Interviewer: The target is organic hydroperoxide resistance protein from Cytophagales: METLYTATVSNVGGREGDVKSLDGILELDVKRPVEMHGQGGAPNPEMLFAAAYSACYNGALMAVAERRKVILPEHSVEVGISLNKDGNNMFLSGKITVKAPHMDHDQLQQLAESAHAVCPYSKAVKGNMDMKIEVLV

The starting nanobody is: EVQLVESGGGVVQPGRSLRLSCAASGFTVSKNYLSWVRQAPGKGLEWIGDIFVNGQIFYNPSLKSLVTISRDDSTNTLYLQMNSLRAEDTAIYYCAKIEYIGGRATDLWGKGTLVTVSS

Modelled complex:
């Protein structure tokens, strides 16, 4: 096994505080959203997870398309991360939406499924977090 | 040494079947993303299909009814079964180890095996 890269981020204050990477590249306030009776106006853990996941997944999507010589036109990837509660149990679920107007639906579906199998974030949550995939053409 | 070696090519008649092998050394086939790709005379590379580390197999839709990819972990070998071969299936067939998170330069290719479909 070879470790290629490690990012380290420090938090002070939890969901009401800040996060800072040790190299100083990432520095953000963290606040609860107004939907959870917070101040809002800053990122939250679900948003940060969605941001990281969307970038990782889109990178995998583009890499698969390139190797298969499939033209992936102007497109976007949305990742929605939900914080759920069932009794005392709190857990995450999510949805990945790949939008690529004018592309063949079945072709985009296959790319999206392949990206899900390649993406390290998708592999990290497999078997633990419900993730749905949707394509819009 | 990390290496992929294709074999099983040759001359076959239209309508017949052929199985190609790709022997891997220096890495484990079940822990890597592997692809079959072909190049017909005068044409660019054409993706045939992939087998991923999770065991999922994806095929080029235009070839899906003609090909089957499989993997034998005990012999560290990837296979391509081709059925109902046509003259247009004449090509050099390559297997490749693909690094999707890295750049294309880190992909590893075999030398290929020639399949000629001719009566």
């Amino acid at each position: 096994m070879e470790t290629l890269y490690t990012a380290t981020v420090s938090n002070v204050g939890g969901r009401e505080g800040d996060v800072k990477s040790l190299d100083g590249i990432l520095e953000l306030d963290v606040k609860r959203p107004v939907e959870m009776h917070g101040q809002g106006g800053a990122p939250n853990p679900e948003m940060l997870f969605a941001a990281a996941y969307s970038a990782c997944y889109n990178g995998a999507l583009m890499a698969v398309a390139e190797r298969r010589k499939v033209i992936l036109p102007e497109h976007s990837v949305e990742v929605g991360i939900s914080l759920n509660k069932d009794g005392n149990n709190m857990f995450l679920s999510g949805k990945i939406t790949v939008k690529a107007p004018h592309m063949d639906h079945d072709q985009l579906q296959q790319l999206a499924e392949s990206a899900h199998a390649v993406c390290p974030y998708s592999k990290a949550v497999k078997g633990n977090m419900d993730m749905k995939i949707e394509v819009l053409v | 040494e990390v290496q992929l070696v294709e074999s099983g090519g040759g001359v076959v008649q239209p309508g017949r079947s052929l199985r190609l092998s790709c022997a891997a050394s220096g890495f484990t086939v079940s822990k890597n993303y592997l692809s079959w790709v072909r190049q017909a005379p005068g044409k660019g590379l054409e993706w045939i299909g992939d087998i991923f580390v999770n065991g999922q197999i994806f095929y080029n839709p235009s070839l899906k009814s003609l090909v089957t990819i499989s993997r034998d972990d005990s012999t560290n070998t990837l296979y391509l079964q081709m059925n109902s071969l046509r003259a247009e299936d004449t090509a050099i067939y390559y297997c490749a180890k693909i690094e999707y998170i890295g750049g294309r330069a880190t992909d590893l290719w075999g030398k290929g095996t020639l399949v000629t479909v001719s009566s």

How does it sit?

Designer: Mostly against target helices. Numbering each chain sequentially, binder Y33, F52 and Y100 surround target V118, while binder D50 and D107 form salt bridges with target R68 and R67, respectively. All structures and binding outcomes here are computed predictions, not laboratory measurements.

Interviewer: What does Y33L do in CDR1? The tyrosine lies against target V118 and hydrogen-bonds to K123 and the A117 backbone.

Designer: Predicted affinity decreases sharply, and the mutant has no reliable placement. Leucine's side chain cannot hydrogen-bond and may fit less well than the ring.

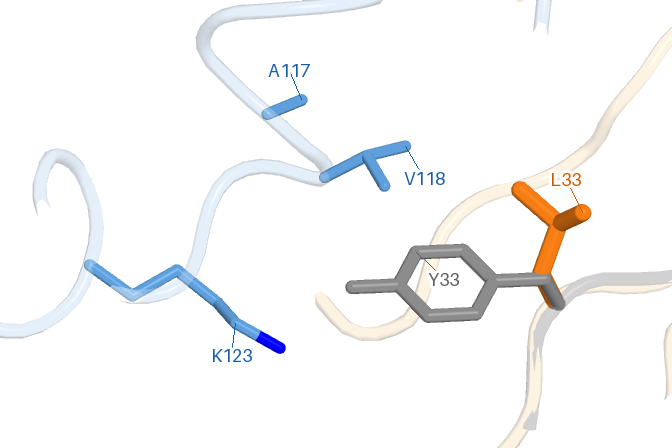
Y33L laid onto the earlier design's pose, with the old side chain gray, the new one orange and target A117, V118 and K123 blue. Here and below, any dashes link polar atoms that lie close in one sampled model; the text counts only contacts that most of the models share.

Interviewer: And E99D with R104K in CDR3? The E99 backbone hydrogen-bonds to target R67, while R104 pairs with target E66 near R67.

Designer: Predicted affinity increases, making this the template, the design that subsequent mutants build on. D99 keeps the backbone bond. K104 loses the salt bridge and sits near target K69, and binder Y100 leaves R67. These contacts do not readily explain the gain.

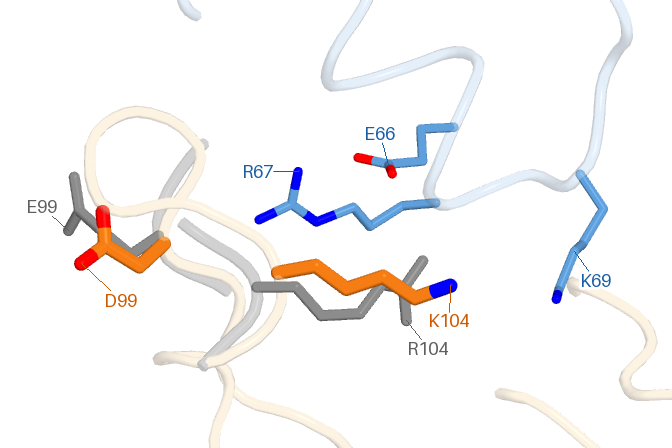
R104K and E99D with target E66, R67 and K69.

Interviewer: What about N54S, I98V, K104G and T106D? N54 grazes target A117 and K126, I98 rests on R67, K104 neighbors K69, and T106 has no lasting contact.

Designer: This is expected to be a much weaker binder. Its position is uncertain; lost packing or a looser CDR3 could contribute.

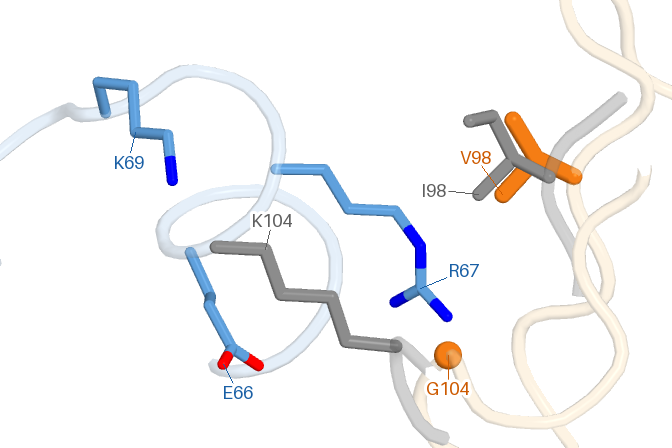
K104G and I98V with target E66, R67 and K69.

Interviewer: Take F52Q, F58Y, D99W and D107E. The phenylalanines cover target E113, S114, A117 and V118, and both aspartates engage R67.

Designer: Together they are predicted to impair binding severely, leaving no dependable pose. Removing the ring at 52 may cost nonpolar packing, though no substitution is isolated.

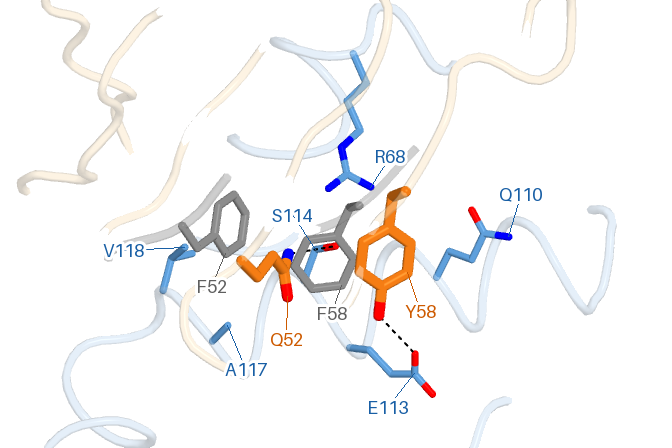
F58Y and F52Q with target E113, S114, A117 and V118.

Interviewer: How about F52Y, V53Y, N54D and Y59V in CDR2? F52 covers target S114, A117 and V118, V53 has no stable partner, N54 brushes A117 and K126, and Y59's backbone bonds to Q110.

Designer: Predicted affinity is higher, and this becomes the template. Y52 adds a hydrogen bond to target R68, Y53 leans on K123, D54 forms a salt bridge with K126, and V59 retains the backbone bond. Engaging these basic residues plausibly helps.

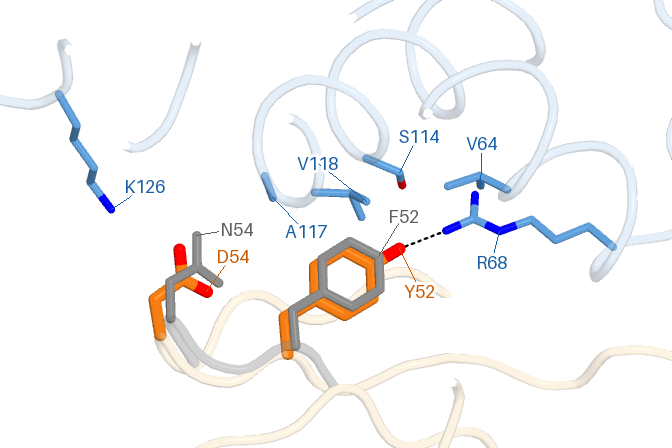
F52Y and N54D with target R68, S114, A117, V118 and K126.

Interviewer: And Y53T, D99K, Y100F and I101L? Y53 meets target K123, D99 bonds to R67, Y100 covers A63, V64, R67 and V118, and I101 skims L4.

Designer: Predicted affinity is far lower. F100 keeps its packing and L101 reaches target P120, but T53 hardly meets K123, K99 disengages, and Y33 loses its A117 bond. Adding positive charge near this basic surface may be unfavorable.

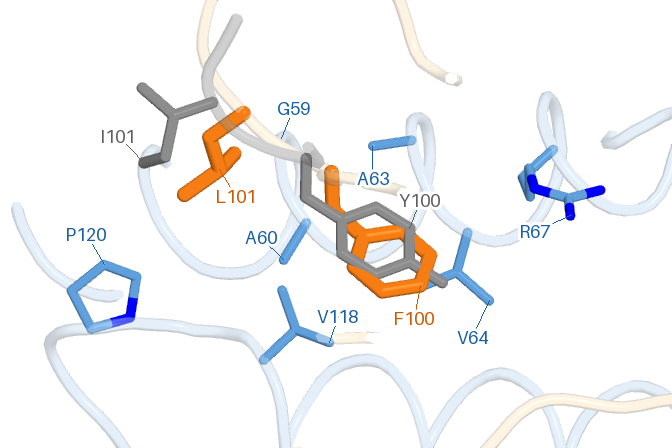
Y100F and I101L with target A63, V64, R67, V118 and P120.

Interviewer: What of Y33V alone, at the contact with target A117, V118 and K123?

Designer: It is predicted to impair binding. Valine only brushes V118 and makes neither hydrogen bond. New contacts from binder I101 to target P120 and binder K104 to target R67 apparently cannot compensate.

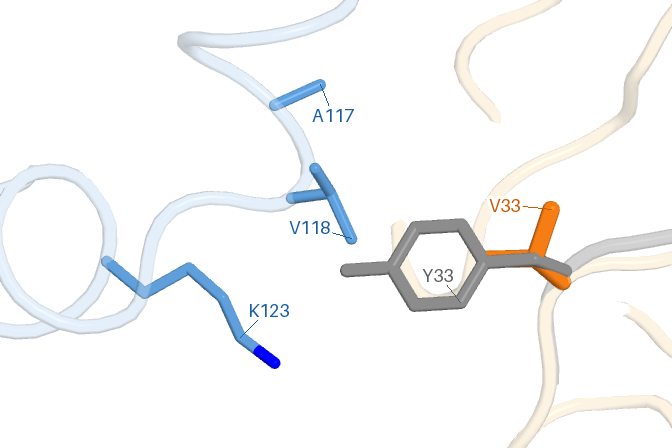
Y33V with target A117, V118 and K123.

Interviewer: Suppose that tyrosine changes through Y33I, alongside D54Y, Q56N and I98E. D54 pairs with target K126, Q56 grazes A117, and I98 lies against R67.

Designer: Predicted affinity decreases greatly, with no trustworthy placement. Losing both the tyrosine at 33 and the acid at 54 is a possible cause.

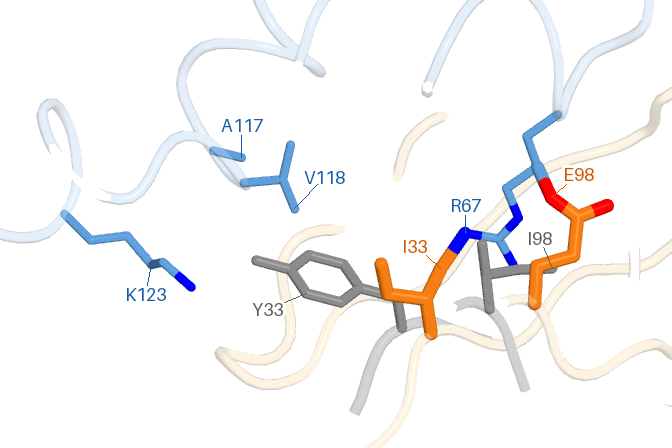
Y33I and I98E with target R67, A117, V118 and K123.

Interviewer: What about Q56Y and D107F, at the light contact with target A117 and the salt bridge to R67?

Designer: A much weaker binder is expected, and its pose is unresolved. Phenylalanine cannot balance arginine's charge, although added bulk at 56 might also matter.

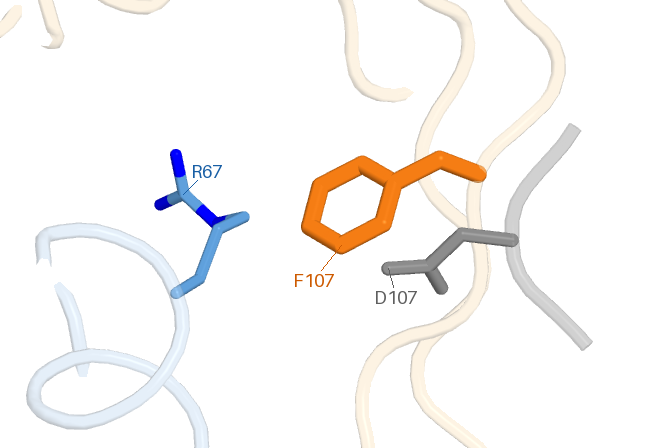
D107F with target R67.

Interviewer: And Y33N, I98V, K104R and D107A? Y33 engages target A117, V118 and K123, I98 and D107 meet R67, and K104 now rests on E66.

Designer: Predicted affinity is lower. V98 still touches target R67 and binder Y100 gains a hydrogen bond to it, but N33 merely skims V118, R104 skims A63, and A107 disengages. The missing ring and salt bridge probably outweigh the new bond.

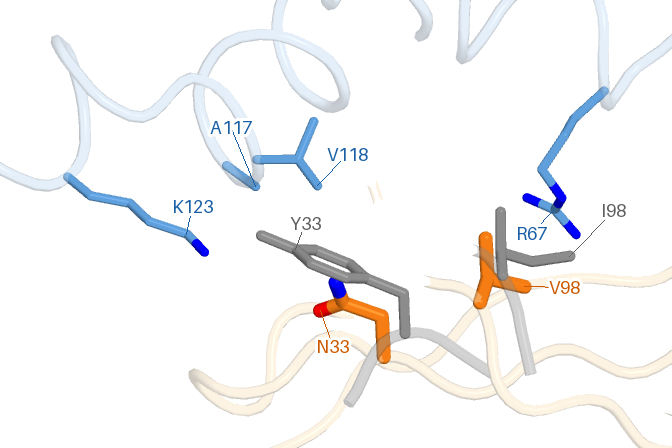
Y33N and I98V with target R67, A117, V118 and K123.

Interviewer: How do D50E and Y100W fare? D50 pairs with target R68, and Y100 covers A63, V64, R67 and V118.

Designer: Predicted affinity decreases. Both replacements keep those contacts, and others appear, including a backbone hydrogen bond from binder L45 to target K69. The contacts leave the decline unexplained.

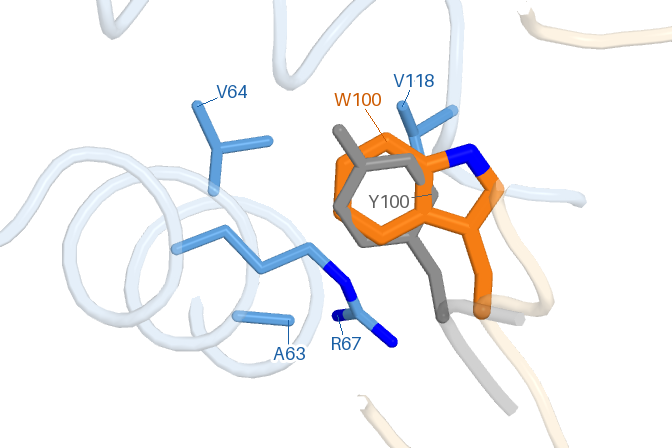
Y100W with target A63, V64, R67 and V118.

Interviewer: Consider F58H, I98Y, D99W and K104E. F58 lies over target Q110, E113 and S114, I98 and D99 engage R67, and K104 touches E66.

Designer: These are predicted to impair binding greatly. H58 hydrogen-bonds to target S114 and Y98 stays on R67, but W99 and E104 lose contact. Binder Y33 and V59 also lose their bonds to target A117 and Q110, suggesting a wider disturbance.

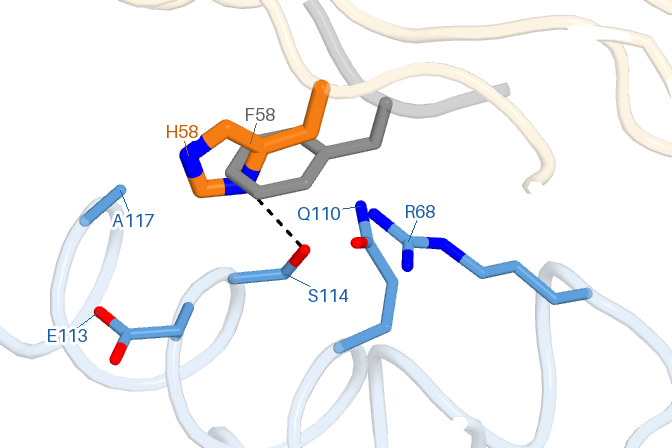
F58H with target Q110, E113 and S114.

Interviewer: What about Y33F with D50T, where Y33 bonds to target A117 and K123, and D50 pairs with R68?

Designer: Predicted affinity is much lower, and no convincing pose emerges. The ring remains, so the missing hydroxyl, the missing charge or both may be responsible.

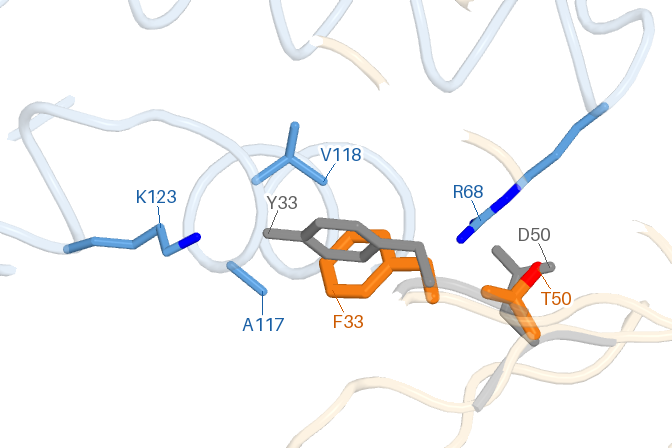
Y33F and D50T laid onto the earlier design's pose, with target R68, A117, V118 and K123.

Interviewer: And Y52F alone? Y52 hydrogen-bonds to target R68 and covers S114, A117 and V118.

Designer: Predicted affinity is essentially unchanged, so the template stays. F52 keeps the packing without the bond. The hydroxyl seems dispensable, suggesting that the earlier CDR2 gain owes more to the accompanying substitutions.

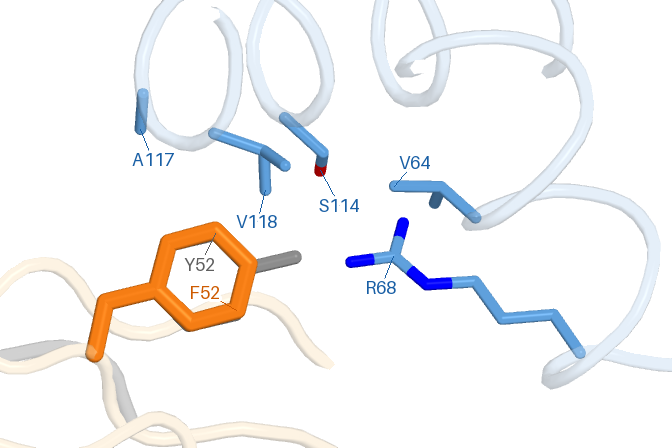
Y52F with target R68, S114, A117 and V118.

Interviewer: What does Y53D do, where the ring leans on target K123?

Designer: This mutant is expected to be a stronger binder and becomes the template. D53 forms a salt bridge with K123, although binder Y33 loses its bond to target A117. Charge pairing appears to suit this lysine better than aromatic packing.

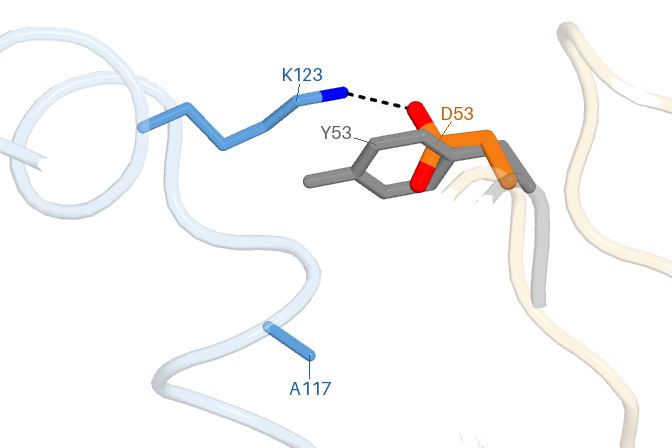
Y53D with target A117 and K123.

Interviewer: And F58T with V59Q? F58 rests on target E113 and S114, and V59's backbone bonds to Q110.

Designer: Predicted affinity decreases steeply. T58 hydrogen-bonds to target Q110 and S114, but Q59 loses the backbone bond and binder Y100 leaves target A63. The new polar contacts seem a poor exchange for the ring and backbone bond.

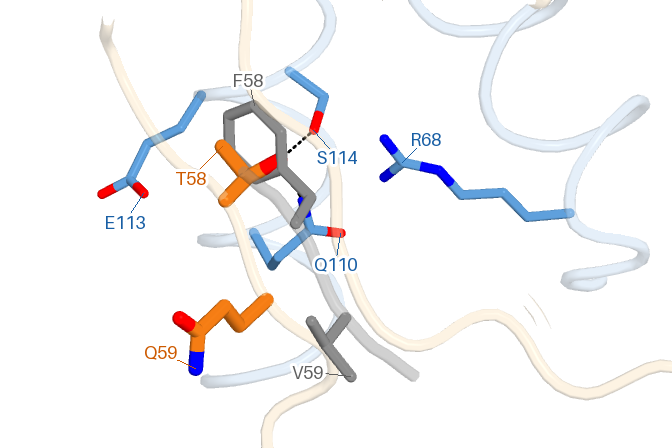
F58T and V59Q with target Q110, E113 and S114.

Interviewer: Which design comes out best overall?

Designer: The template carrying F52Y, V53D, N54D, Y59V, E99D and R104K, with a confidently modelled interface and far higher predicted affinity than the start: EVQLVESGGGVVQPGRSLRLSCAASGFTVSKNYLSWVRQAPGKGLEWIGDIYDDGQIFVNPSLKSLVTISRDDSTNTLYLQMNSLRAEDTAIYYCAKIDYIGGKATDLWGKGTLVTVSS

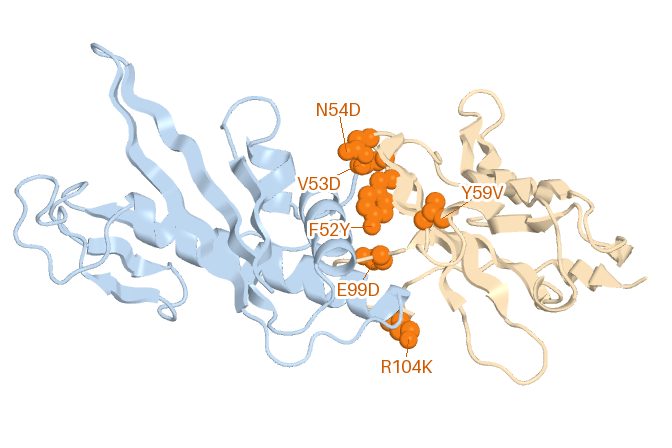
The whole final complex, with the target pale blue, the binder pale orange and side chains that differ from the start as orange spheres.

Interviewer: What does this target want from a binder?

Designer: The predictions favor acids facing its basic residues: binder D50, D53, D54 and D107 opposite target R68, K123, K126 and R67, respectively. Of these, only D53 is supported by a single substitution.

They also favor aromatic packing on the helices, with tyrosine at binder 33 and 100, phenylalanine at 58, and either at 52. Binder I98 rests on target R67, while backbone hydrogen bonds link binder 59 to target Q110, and binder 99 and 103 to target R67.

Avoid aliphatic replacements for binder Y33. Removing those acids, stripping the rings from 52 or 58, or putting lysine or tryptophan at 99 also accompanies lower predicted affinity, though that evidence comes from combined substitutions.